The target is the putative transcriptional regulatory protein MJ0173 from Methanocaldococcus jannaschii.

Target sequence: MVEDSFLTDTQIKVLKLRKKGLTQEEIAKMLGTSRANISMIEKRAKENIKKAYNTIKIYNRIMAPLSIEIEEGTDVLEIPDIVFKKADEEGIKVKYNTLELIELIKENASEFIEKRTVKKKFKIYILENGDLDVGGS

Starting nanobody, numbered sequentially along the chain: QVQLVESGGGVVQPGRSLRLSCAASGFTFSDSPSGWYRQAPGKQRELVASIGSRSGWTYYADSVKGRFTISRDNSKNTMYLQMNSLKPEDTAVYYCAKSSSDSGDRYDLVWGQGTQVTVSS

Backbone model:
């Protein structure tokens, strides 16, 4: 029984066959359709998967027990201490060490940072399981 | 088993340079972020410089910015800290560190044993 999801039965079948290594042409032959139709089905399946991930991401940010606004002018090297202090005050064990936090900020908040200085404020969400997410307001 | 071994410390006069090395075994530096920390007598261990996993980005503490350079030689699996224009306030035990887990808290780092740097006239 397939659980209720944004993927159709045909989309699921195509994704499974692609995982097995079949080309779109091979799948089209197996299913009695055109390669172009398989390409469209696969594209739509991937779009649905992306939307589902984004939906969960947004929901997690809304439900996050903590969020920290990182103000313009903040030194990136100070951000881990800010996160740890707030998480400690709220009894949440953060899943990242200082070095991992700096990397996460550089890679996921780069649009808000110039060199070492925060140029546009952003938020760090601290999830209940200690995971972190970075995003705009 | 992950091990980090620092070398290159010593006693030098102000204004001189030292190059610290951190040789790693049991992991590859490019697989996780790494950094150099230092601990002066009576003070808490502080981050001096860090380098990213695969991208190689770097950050430096204000007290060493422009004087110290962190780098990595992946072929030798070794991280370096080039310390120029040394000052007496740079006197400390220097530790290399790397992330030890897939996820963890701020204390899940693997540390070397440390190397003493003393800057005095």
């Amino acid at each position: 029984m397939v659980e209720d999801s944004f993927l159709t039965d045909t989309q699921i079948k195509v994704l499974k066959l692609r995982k097995k290594g079949l080309t779109q042409e091979e799948i089209a032959k197996m299913l009695g359709t055109s390669r172009a139709n398989i390409s469209m089905i696969e594209k739509r399946a991937k779009e649905n998967i992306k939307k589902a991930y984004n939906t969960i991401k947004i929901y997690n940010r809304i439900m996050a027990p903590l969020s920290i606004e990182i103000e313009e002018g903040t030194d990136v090297l100070e951000i881990p201490d800010i996160v740890f202090k707030k998480a400690d005050e709220e009894g949440i064990k953060v899943k990242y060490n200082t070095l991992e936090l700096i990397e996460l900020i550089k890679e996921n908040a780069s649009e808000f940072i110039e060199k070492r200085t925060v140029k546009k404020k952003f938020k760090i969400y601290i999830l209940e399981n200690g995971d972190l997410d970075v995003g705009g307001s | 088993q992950v091990q980090l071994v620092e070398s290159g410390g010593g006693v030098v006069q102000p204004g001189r340079s030292l190059r610290l090395s951190c040789a790693a075994s049991g992991f590859t530096f490019s697989d996780s972020p790494s950094g150099w920390y230092r601990q002066a007598p009576g003070k808490q261990r502080e981050l001096v410089a860090s380098i990213g996993s695969r991208s190689g980005w770097t950050y430096y503490a204000d007290s060493v910015k422009g004087r110290f350079t962190i780098s990595r030689d992946n072929s030798k699996n070794t991280m370096y800290l080039q310390m120029n224009s040394l000052k007496p306030e740079d006197t400390a035990v220097y530790y290399c560190a790397k992330s030890s887990s897939d996820s963890g808290d701020r204390y899940d780092l693997v540390w070397g044993q440390g190397t003493q740097v003393t800057v005095s006239s």

Every structure and outcome here comes from computational prediction, with nothing measured at the bench.

The first round makes three replacements in the nanobody, S53->K / D105->N / R106->S, and together they are predicted to weaken binding. They add a positive charge to CDR2 and remove two neighboring, opposite charges from CDR3. Neither the starting nanobody nor this variant can be placed reliably on the target, so contacts cannot explain the difference. The starting sequence remains the working design.

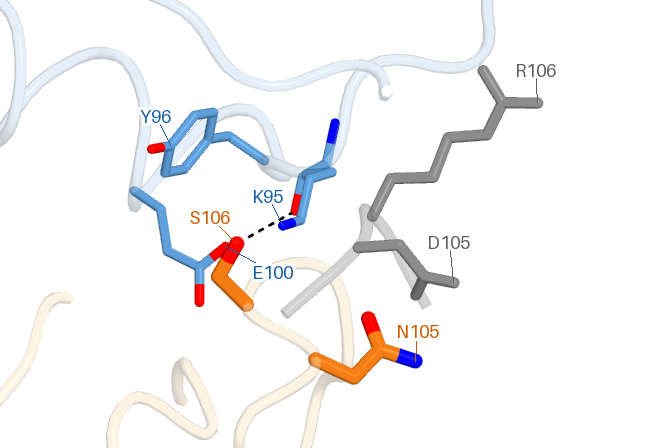
R106->S and D105->N near target K95, Y96 and E100, with the old binder laid onto the new pose, old side chains in gray, new ones in orange and target residues in blue. In every panel, a dashed line is a polar contact in that particular model; the discussion ignores those that don't recur across predictions.

Next comes R106->N alone, and predicted affinity is probably lower. A long, positive CDR3 side chain gives way to a short, neutral amide, but the pose is still too uncertain to show what that changes.

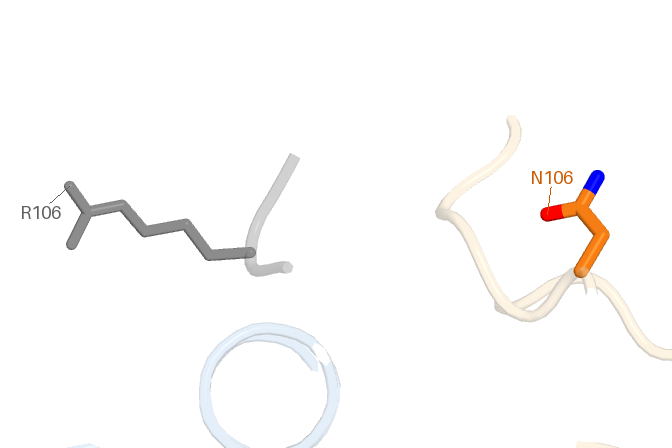
R106->N, with the old binder laid onto the new pose and no target residue close enough to draw.

With F29->L, the nanobody is probably less likely to bind, by the model. This CDR1 position stays hydrophobic while losing its aromatic ring, and no dependable binding mode emerges.

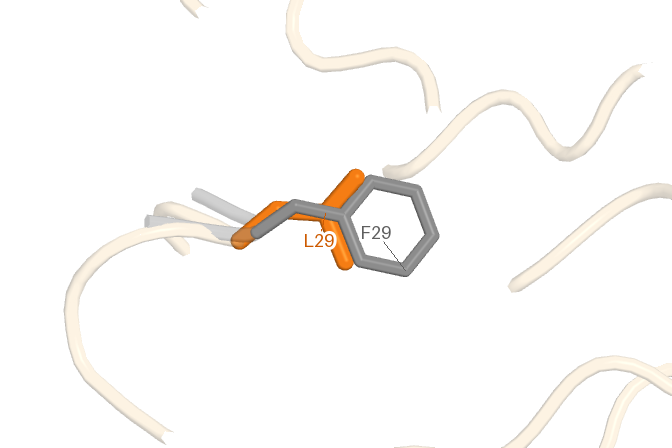
F29->L, with no target residue near enough to appear.

The combination W57->K / S99->N / S103->E is predicted to destabilize the complex. It trades a large aromatic group in CDR2 for a flexible, charged one, and puts an amide and an acid into CDR3. There are no trustworthy contacts to help separate their effects.

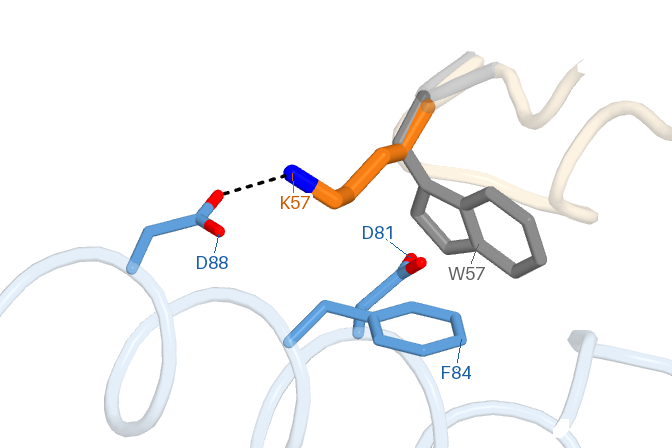
W57->K beside target D81, F84 and D88, with the old binder overlaid on the new pose.

For P33->K / W57->Q / R106->V, the modelled interface deteriorates. All three loops change: CDR1 loses a rigid proline, CDR2 its tryptophan and CDR3 its arginine. Where the nanobody sits remains unresolved.

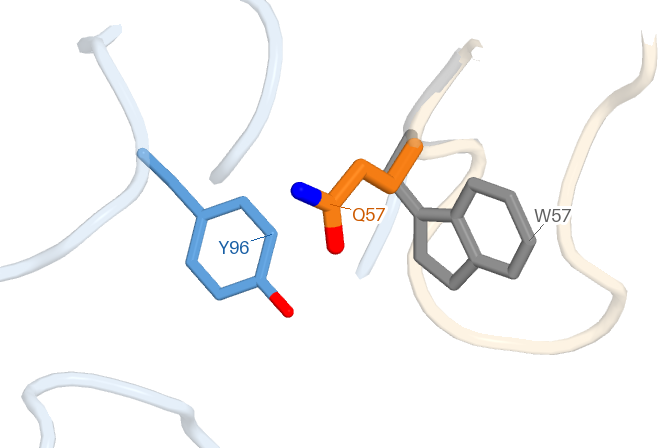
W57->Q and target Y96, with the old binder overlaid on the new pose.

The next round tries G104->Y / R106->L, giving lower predicted affinity. CDR3 becomes more hydrophobic and loses a flexible glycine, but the added greasy surface does not produce a well-defined complex.

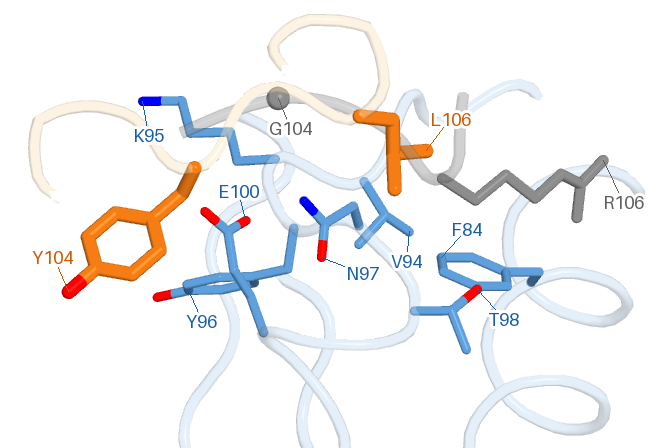
R106->L and G104->Y among target F84, V94, K95, Y96, N97, T98 and E100.

Making W57->R / G104->Q / R106->K is predicted to weaken binding. Here the nanobody keeps a positive charge at 106, gains another at 57 and adds a polar side chain at 104. Its placement is again unreliable, and the working design is still the starting sequence.

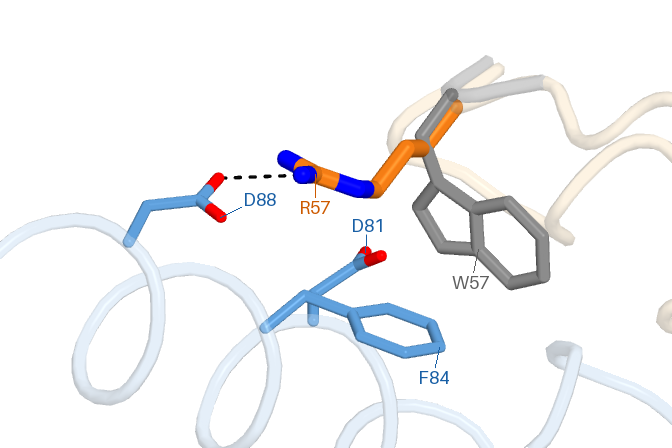
W57->R near target D81, F84 and D88, with the old binder superposed on the new pose.

With the single replacement D108->S, the modelled interface improves greatly. For the first time the nanobody adopts a credible pose, in which S108 of CDR3 forms a hydrogen bond with target N97.

Serine is small and can donate or accept a hydrogen bond without carrying a charge. Since target E100 lies nearby, one plausible reading is that aspartate brings an unwelcome negative charge to this spot, although there is no reliable earlier pose to check that against. The replacement enters the working design.

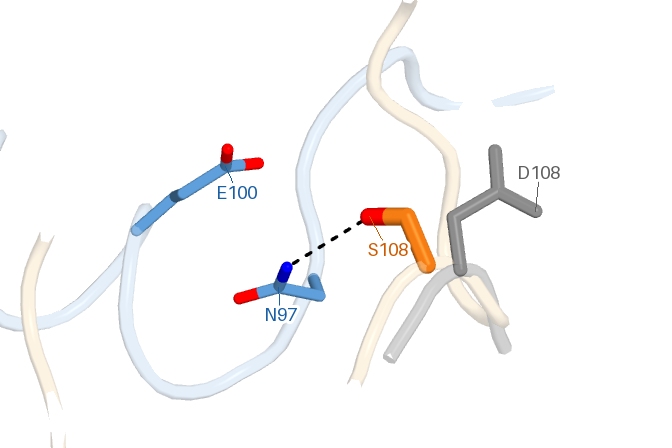
D108->S next to target N97 and E100.

On that background, F29->L / D105->G is predicted to strengthen binding. Nanobody position 29 has no consistent contact with the target as either residue. In CDR3, D105 rests against target K93, forms a salt bridge with it and shares a backbone hydrogen bond with target N97, whereas G105 only grazes target K95.

The contacts also shift elsewhere. Nanobody R106 leaves target F84 and D88 and hydrogen bonds to the backbone of target K93, while S108 loses its bond to target N97. In CDR2, W57 gains a hydrogen bond to target E103, and Y59 gains one to the backbone of target K115. Glycine may let CDR3 relax so that CDR2 fits more closely, but this round does not separate the two replacements. Both are carried forward.

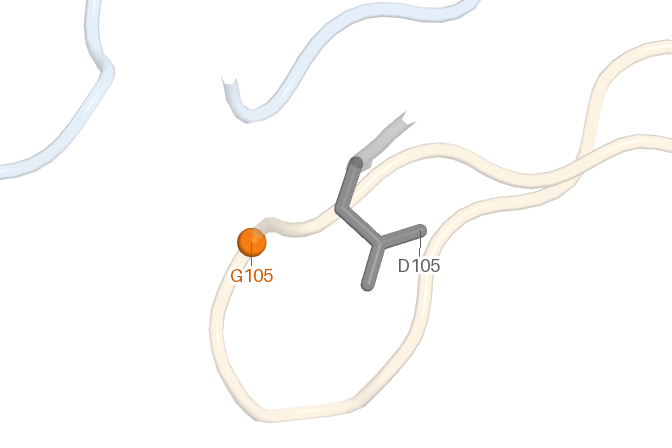
D105->G, with the old binder superposed on the new pose and no target residue within drawing range.

After T28->I / S103->E / G105->D, predicted affinity is lower. Position 28 in CDR1 makes no lasting contact before or after, and the new CDR3 glutamate merely brushes target K95. The restored D105 recovers its backbone hydrogen bond with target N97, nanobody R106 returns to target F84 and D88, and nanobody Y37 meets target L99.

In exchange, the nanobody loses the hydrogen bonds from W57 to target E103, Y59 to target K115 and S99 to target E100. This partly reverses the previous round, suggesting that position 105 helps choose between two arrangements, though the other replacements may contribute. The working design keeps its glycine.

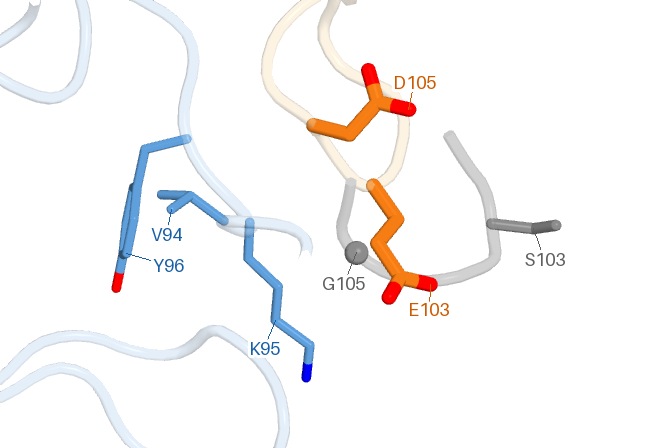
G105->D and S103->E by target V94, K95 and Y96, with the old binder laid onto the new pose.

W57->N on its own probably destabilizes the predicted complex. The CDR2 tryptophan lies across I102, E103 and K106 on a target helix and hydrogen bonds to that glutamate. Asparagine reaches only the lysine.

Nanobody R54 picks up salt bridges with target E100 and E103, but Y59 loses its contacts with target V76 and K115, and R106 loses its bond to target K93. A small amide seems unable to cover the helix as the broad indole ring does, even with new charge pairs nearby. W57 stays.

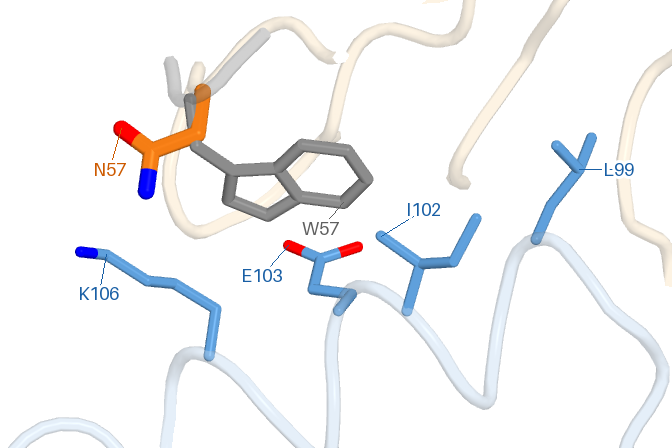
W57->N facing target L99, I102, E103 and K106.

With S53->F / Y107->I / L109->F, the nanobody is far less likely to bind, by the model. Each replacement alters an engaged residue. In the working design, S53 of CDR2 hydrogen bonds to target E103 through both backbone and side chain. In CDR3, Y107 pairs its backbone with that of target K95 and nestles against K95, Y96 and E100, while L109 leans on target N97 and L99.

The variant has no reliable pose. Losing the tyrosine's flat surface or crowding the interface with a new ring could be responsible, but the three effects cannot be untangled. None of the replacements is kept.

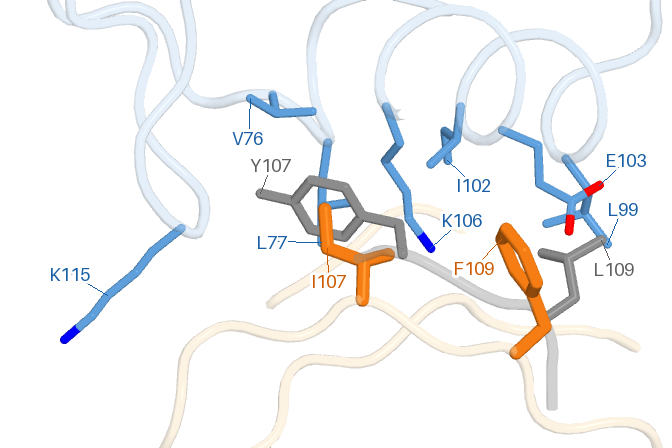
Y107->I and L109->F with target V76, L77, L99, I102, E103, K106 and K115, the old binder overlaid on the new pose.

The set S53->Y / Y59->I / L109->T is predicted to stabilize the complex. In CDR2, Y53 presses against target E103 in place of serine's hydrogen bonds. I59 retains the contacts with target V76, L77 and R116, while giving up those with I102 and the K115 backbone. In CDR3, T109 exchanges leucine's packing for a hydrogen bond to target N97.

Beyond the replaced positions, nanobody R54 now lies against target E107 and S55 hydrogen bonds to it, while nanobody L47 parts from target L99. Isoleucine plausibly suits the hydrophobic patch, and threonine the polar asparagine, but the gain belongs to the set. It also shows that a ring can be accommodated at 53, so bulk there is not clearly the cause of the previous result. All three join the working design.

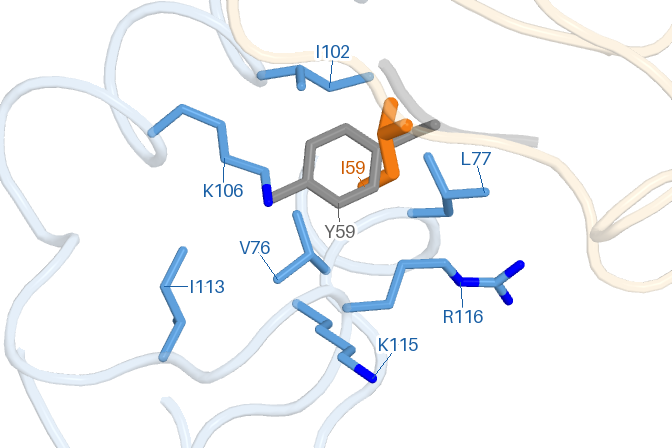
Y59->I surrounded by target V76, L77, I102, K106, I113, K115 and R116.

For W57->Y / G104->W, the modelled interface deteriorates sharply. Beforehand, nanobody W57 spans target I102, E103 and K106, and G104 in CDR3 just skims target K95. Afterward, the nanobody can no longer be placed with confidence. Tyrosine may fail to reproduce the indole's shape and hydrogen bond, or CDR3 may not accept a bulky residue in place of glycine. The pair is dropped.

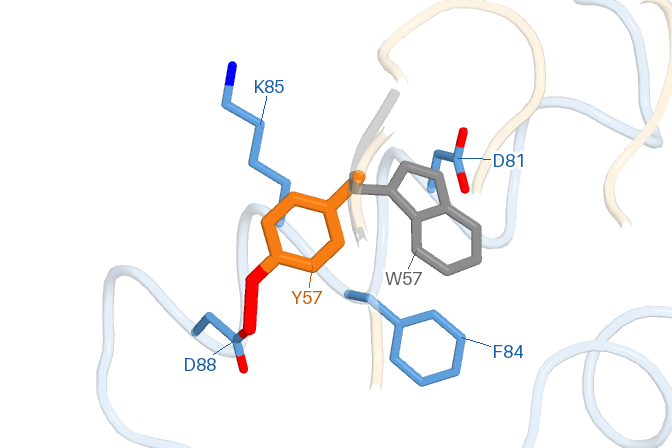
W57->Y near target D81, F84, K85 and D88, with the old binder laid onto the new pose.

The best design overall carries F29->L / S53->Y / Y59->I / D105->G / D108->S / L109->T. It is predicted to bind far better than the starting nanobody, with moderate confidence in the modelled interface.

Final sequence: QVQLVESGGGVVQPGRSLRLSCAASGFTLSDSPSGWYRQAPGKQRELVASIGYRSGWTIYADSVKGRFTISRDNSKNTMYLQMNSLKPEDTAVYYCAKSSSDSGGRYSTVWGQGTQVTVSS

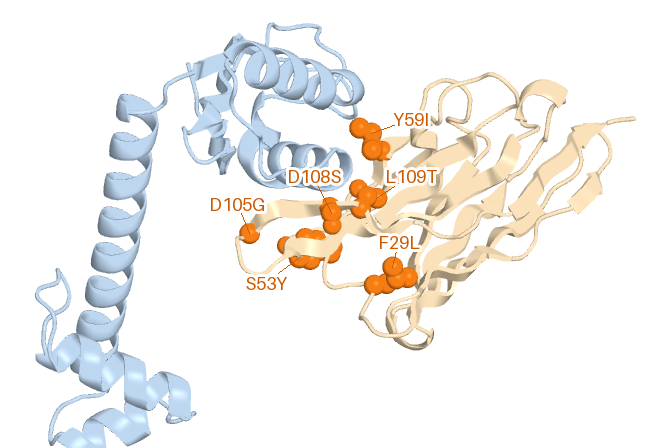
The whole final complex, with the target in pale blue, the nanobody in pale orange and the side chains that differ from the start as orange spheres.

Against this target, the predictions favor a binder that engages two neighboring surfaces. The first is the target loop from K93 to N97 and the start of the following helix, held mainly by CDR3. Nanobody R106 lies along target K93 and K95, Y107 supplies backbone pairing and an aromatic face, and S99, S108 and T109 all hydrogen bond to target N97, with S108 now using its backbone. Small, neutral, polar residues appear to suit that cluster, and the clearest evidence is for serine over aspartate at 108.

The second surface is the acidic helix face bearing target E100, E103 and E107, together with the patch at V76 and L77. Nanobody P33, Y53 and W57 cover the helix with rings, R54 forms a salt bridge with target E103, and S55 hydrogen bonds to target E107. Hydrophobic I59 meets the patch, while framework Y60 and D62 hold target R116 through a backbone hydrogen bond and a salt bridge.

On the nanobody, the predictions therefore favor keeping tryptophan at 57 and, on evidence from combined replacements only, tyrosine at 107 and glycines at 104 and 105. They argue against aspartate at 108 and, more tentatively, against restoring aspartate at 105, adding bulk at 104 or shrinking the aromatic side chains at 57 and 107.